# Nanobody mutants against glycine cleavage system H protein

The target was the lipoyl-binding domain of glycine cleavage system H protein from Gloeobacter violaceus.

Target sequence: TVVVGVTSYAVDQLGDIVFVSLPEEGDRINRGDSFGSIESVKAVEELYAPLSGTVLSVNTVAVEDPALIGSDPYGDGWLIKVR

Starting nanobody (numbered sequentially along the chain): EVQLVESGGGVVQPGGSLRLSCAASGFTLSDYSVYWYRQAAGIERELIATITLRGRTIYVDSVKGRFTISRDNSENTMYLQMNSLRAEDTGLYYCARRSYYRRGKDYWGQGTLVTVSS

Folding the sequences together gives this model.
């Protein structure tokens, strides 16, 4: 199981995060393709898959409170888990 | 049927105030993060403010201290209080409920026009 999120560098470039659009449990993602998008007060950016696999789960806490992605990108601010 | 209807736009002098309303039907407003966007002529739609599902408010820098987003759950309505209005605030203001899922549907209102001019 692989946990996918954003880097602290990406968070610094984005600023305050207000919205994410993510795949659903069971969706297939392919390395190099967009799997979702992220919107901040500064920009909208595509989220690109670092590997291919099937989405096992989506972080609903981050969806409900996207600021978590910016404040804890390597911890509780994860986005999806992939097999 | 999910609907969002904006109202409260109008013509106002610089320095004036307006309060926009976004009446929601077909869903409970407090169960979702909801957003205000604006679009000036010749410019892409831009985020202004949001109130998240958990009640956190977030504003773009150009409106901080001047605009206040709020919601009234008993009326299922979101508001945008706009103070100290400037000419650059002129535009069509939309409220939106956006899907957290890539294949889901976003819902937008028709917009309410705000014109700030002498």

All structures and outcomes here came from a structural model rather than from measurement, so they are plausible but untested predictions.

## 1. R103G

The binder change R103G, in CDR3, left the score about level with that of the starting sequence. R103 had formed salt bridges with target E24 and D27, whereas glycine made no lasting contact. Binder Y101 gained a hydrogen bond to target E24, and binder R102 stopped packing against target G36. The salt bridges seemed dispensable, perhaps because surface charges are nearly as well satisfied by water. The starting sequence remained the parent.

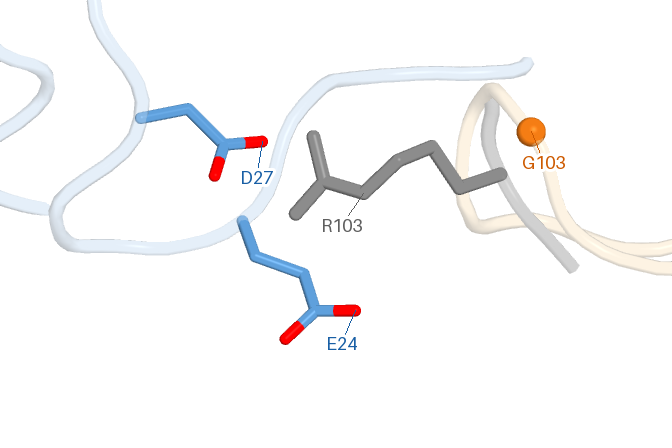
R103G beside target E24 and D27, with the old side chain in gray, the new one in orange and target residues in blue. These views use one predicted model apiece and draw its polar contacts as dashes; a bond that most other predictions lack is treated as absent in the text.

## 2. T50L, R54M, R102L

The mutant combining T50L and R54M in CDR2 with R102L in CDR3 was slightly inferior by the score. L50 lay against target V18 as threonine had, while M54 exchanged a salt bridge with target E64 for packing against target D65. L102 kept the backbone hydrogen bond with target L22 but lost the bonds to target S21 and S34. Binder Y35 and L47 also stopped packing against target V18, and binder R56 lost its salt bridge with target D65. No single change could be blamed, and none was kept.

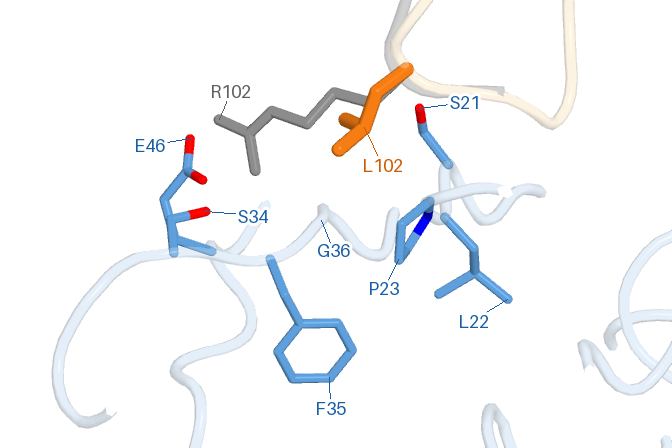
R102L among target S21, L22, P23, S34, F35 and G36.

## 3. D31T, Y101R

D31T in CDR1 and Y101R in CDR3 together were superior by the score. Neither residue at binder position 31 made steady contact with the target. Y101 had rested against target E24, and arginine preserved that packing while adding a salt bridge. Binder R102 also gained a hydrogen bond to the backbone of target F35. Charge pairing with this acidic loop was the likelier explanation, although the changes were not tested separately. Both entered the parent sequence.

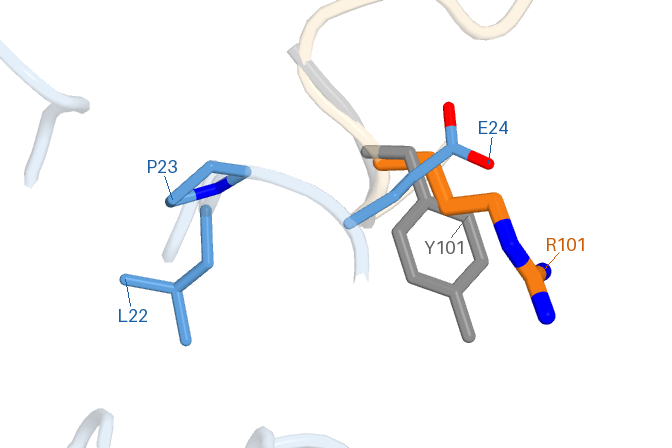
Y101R next to target L22, P23 and E24.

## 4. T50Y, R98W

With T50Y in CDR2 and R98W in CDR3, the mutant was far inferior by the score. In the parent sequence, T50 touched target V18, and R98 lay against target F19 while forming a salt bridge with target E39. The mutant could not be placed reliably on the target, so its contacts were unknown. Large aromatic rings may have crowded the target's V18–F19 strand, and tryptophan could not supply arginine's charge. Both changes were dropped.

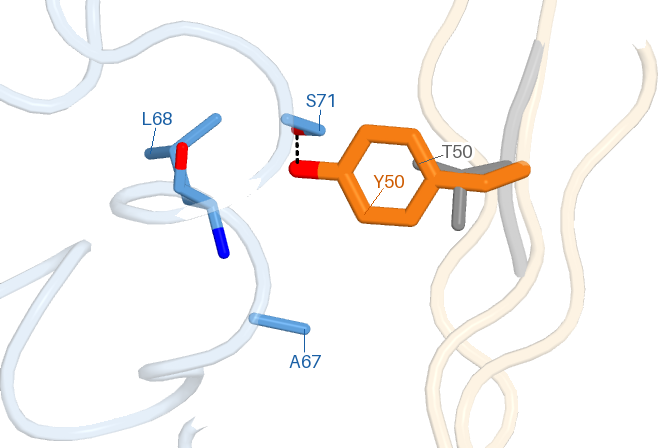
T50Y with the old binder laid onto the new pose, and target A67, L68 and S71 drawn.

## 5. Y100T, R101M

The CDR3 pair Y100T and R101M proved slightly inferior by the score. Like tyrosine, T100 made a backbone hydrogen bond with target L22 and touched target V63. M101 still lay against target E24 but, being neutral, lost the salt bridge. That loss may explain the decline, though the smaller side chain at binder position 100 could have contributed. The parent sequence stood.

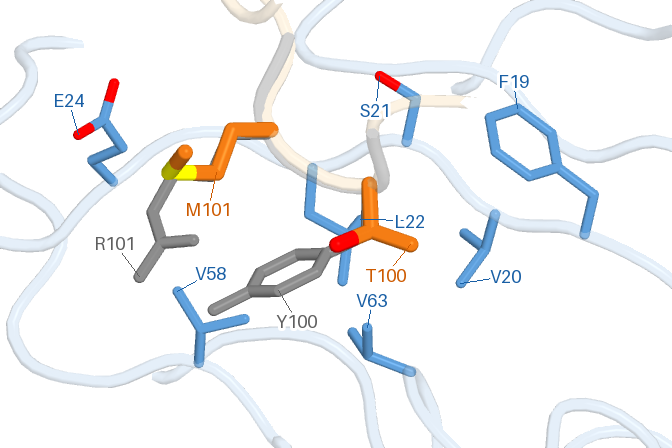
Y100T and R101M with target residues including L22, E24, V58 and V63.

## 6. R102V

R102V alone scored about the same as the parent sequence. Arginine had hydrogen-bonded to the backbone of target S34 and F35 and packed against target F35 and G36. The shorter valine settled against target S21 and L22, retaining the backbone bond with the latter. Binder R54 gained packing against target E64, and binder K64 formed a salt bridge with target D16. These gains may have offset the losses, but the change was not adopted.

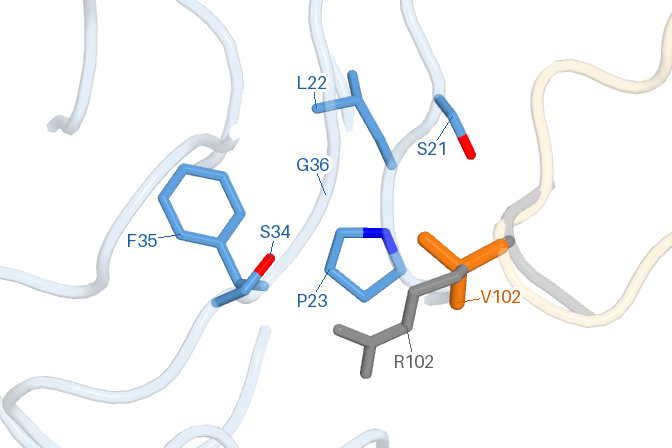
R102V with target S21 to P23 and S34 to G36.

## 7. R98M, R101K

By the score, the CDR3 mutant carrying R98M and R101K was inferior. M98 stayed against target F19 but lost the salt bridge with target E39, which also lost its hydrogen bond from binder framework residue Y37. K101 touched target E24 without forming a salt bridge, despite its positive charge. Packing thus survived at both positions, which suggested that the missing polar contacts mattered. Neither change was retained.

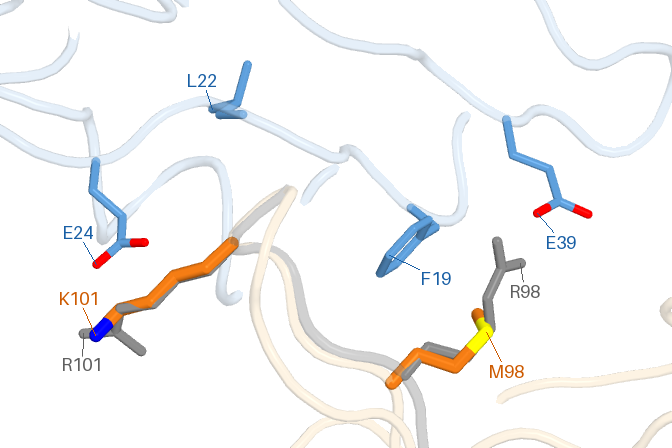
R98M and R101K with target F19, L22, E24 and E39.

## 8. L53V, R54V, G104R

L53V and R54V in CDR2, together with G104R in CDR3, gave a mutant that was superior by the score. V53 kept leucine's packing against target E64 and added a backbone-to-backbone hydrogen bond with it. V54 lay against target D65, as R54 had in this parent. R104 formed a salt bridge with target E24 where glycine had made no steady contact, and binder Y100 reached target V58. A closer CDR2 fit, the new charge pair or both could have helped. All three changes were carried forward.

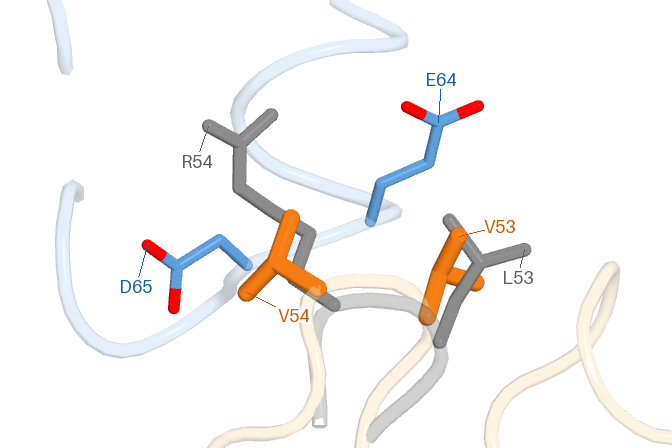
L53V and R54V beside target E64 and D65.

## 9. S30D, R103G

Combining S30D in CDR1 with R103G in CDR3 made little difference to the score. Binder position 30 had no lasting contact before or after, and glycine again removed the salt bridges with target E24 and D27. Binder V53 lost its backbone bond with target E64, while binder V54 gained packing there and binder K64 paired with target D16. As in the first mutant, R103 appeared unnecessary. The parent sequence was unchanged.

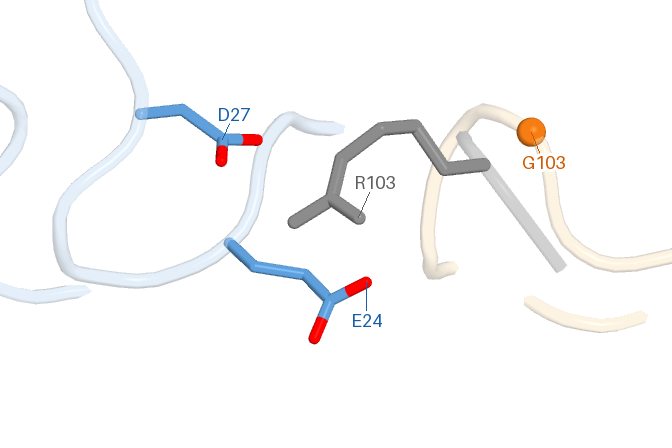
R103G with target E24 and D27.

## 10. R102N, R104D

The CDR3 changes R102N and R104D were roughly equivalent to the parent sequence by the score. N102 kept hydrogen bonds to the backbone of target L22 and F35 and added one to target S21, but lost arginine's contacts with target S34 and G36. D104 replaced a salt bridge with a like charge near target E24. Binder V54 gained packing against target E64, and binder K64 paired with target D16. Either these gains compensated, or the charge at binder position 104 mattered little. Neither change was kept.

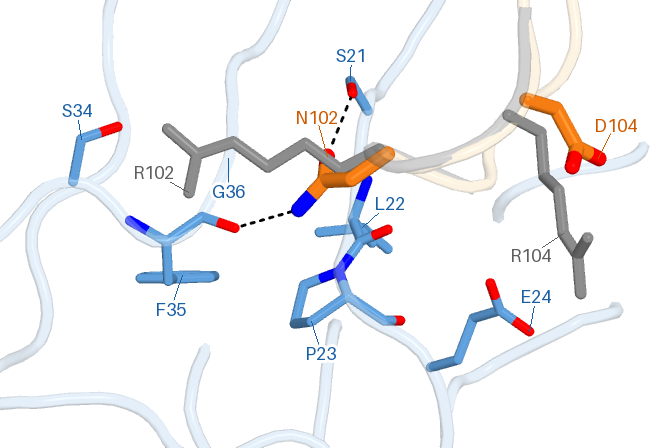
R102N and R104D with target S21 to E24 and S34 to G36.

## 11. R102V

R102V, now made in the parent carrying V53, V54 and R104, was probably inferior by the score. Valine held the backbone bond with target L22 and packed against it, but gave up the contacts with target S34, F35 and G36. Binder V54 gained packing against target E64. The salt bridge to target D16 gained in mutant 6 was not gained here, a possible reason for this uncertain difference. R102 stayed.

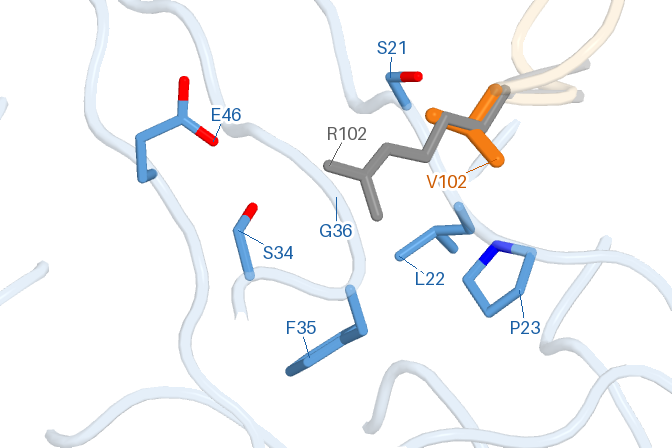
R102V among target residues including L22, S34, F35 and G36.

## 12. R56F, R102S

R56F in CDR2 plus R102S in CDR3 was far inferior by the score. R56 had formed a salt bridge with target D65 and touched target A67, whereas phenylalanine found no stable partner. Binder V53 and V54 also lost their contacts with target E64 and D65. S102 bonded only to the backbone of target L22. Since other short residues at binder position 102 had cost less, the release of this CDR2 stretch seemed the likelier cause, though R56F was never tested alone. The mutant was discarded.

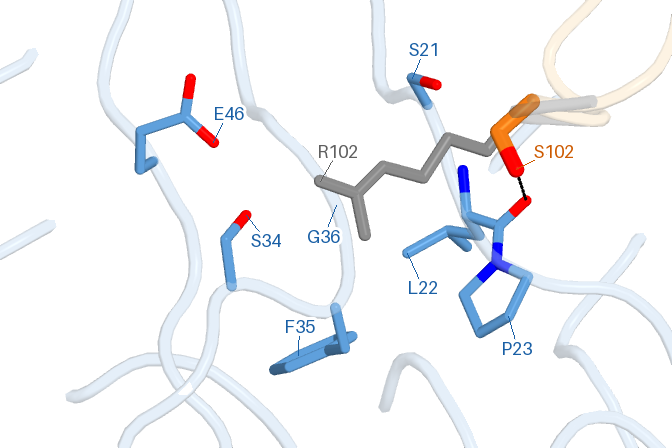
R102S with target residues including S21, L22, S34 and F35.

## 13. R101Y, R102V, R104G

The triple CDR3 mutant R101Y, R102V and R104G came out inferior by the score. Y101 packed against target E24, which was all R101 did in this parent, but G104 lost the salt bridge to that glutamate. V102 contacted target S21 and L22 and no longer reached target S34 to G36. Binder V53 lost its backbone bond with target E64, and binder Y100 left target V58. Several small losses may have added up, and the parent sequence was retained.

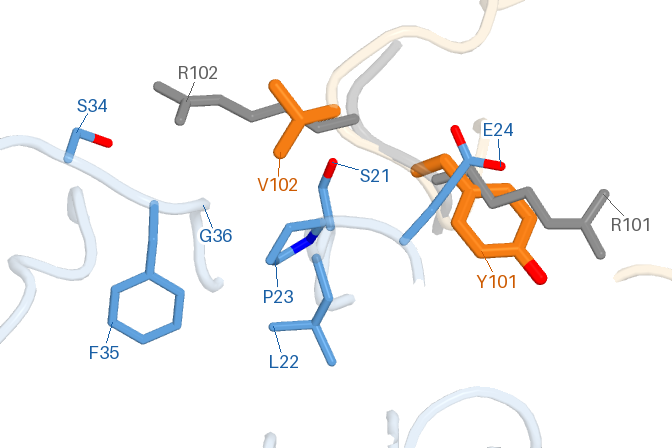
R101Y and R102V with target S21 to E24 and S34 to G36.

## 14. S99L, R101N, R102Q

S99L, R101N and R102Q, all in CDR3, were together inferior by the score. L99 only grazed target F19, as serine had. N101 kept the packing against target E24 and added a hydrogen bond. Q102 bonded to target S21, L22 and F35 but no longer to target S34. Binder Y100 gained contact with target V20, while binder R104 lost its salt bridge with target E24 and binder V53 its backbone bond with target E64. These mixed contacts did not single out a cause. The changes were dropped.

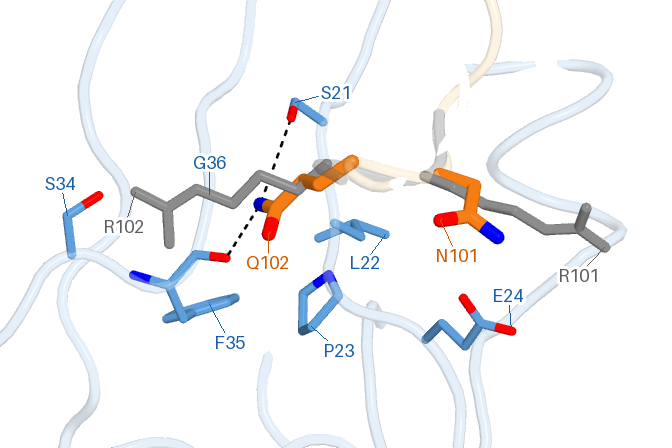
R101N and R102Q beside target S21 to E24 and S34 to G36.

## 15. S33V

The single CDR1 change S33V was superior by the score. Serine had only brushed target V63 and E64. Valine packed against target E64, and binder T52 gained contact with target D65. The branched, nonpolar side chain probably filled space that serine had left open beside this helical segment. S33V was carried forward.

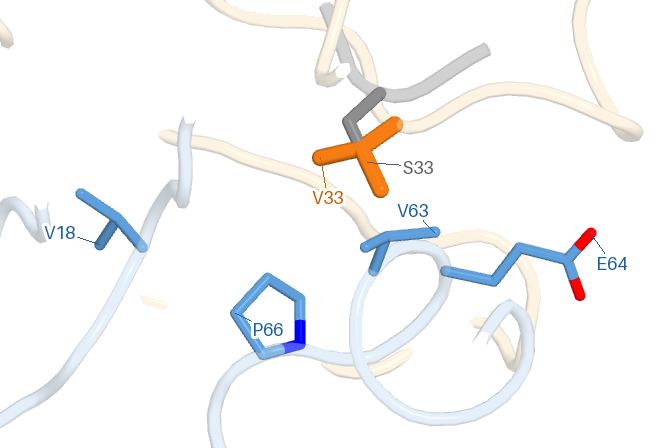
S33V with target V18, V63, E64 and P66.

## Final design and what the target favored

The best design carried D31T, S33V, L53V, R54V, Y101R and G104R. It was far superior to the start by the score, and its interface was predicted with confidence.

Final sequence: EVQLVESGGGVVQPGGSLRLSCAASGFTLSTYVVYWYRQAAGIERELIATITVVGRTIYVDSVKGRFTISRDNSENTMYLQMNSLRAEDTGLYYCARRSYRRRRKDYWGQGTLVTVSS

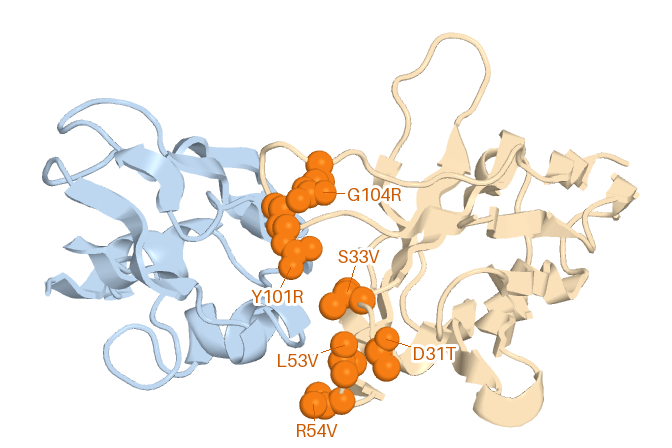
The whole final complex, with the target in pale blue, the binder in pale orange and side chains that differ from the start as orange spheres.

The predictions favored a binder covering three patches. At the first, binder Y35, L47, T50 and I58 covered hydrophobic target V18, while R98 both packed against target F19 and paired with target E39. At the second, compact valines at binder positions 33, 53 and 54 fitted against target E64 and D65, with R56 supplying a positive charge. Of these valines, only V33 was shown to help on its own.

At the third, binder positions 100 and 102 bonded through their backbones to target L22, whichever side chains were tried. Arginine appeared preferable at binder position 101, beside target E24, although it was never changed alone. Arginine at 102 reached target S34 to G36 but was sometimes replaceable, and the positive charges at 103 and 104 seemed less important than their salt bridges suggested.

The predictions argued most strongly against placing bulky aromatics at binder positions 50 and 98 together, and against replacing R56 together with R102. More moderately, they disfavored the other combinations that removed R98 or R101.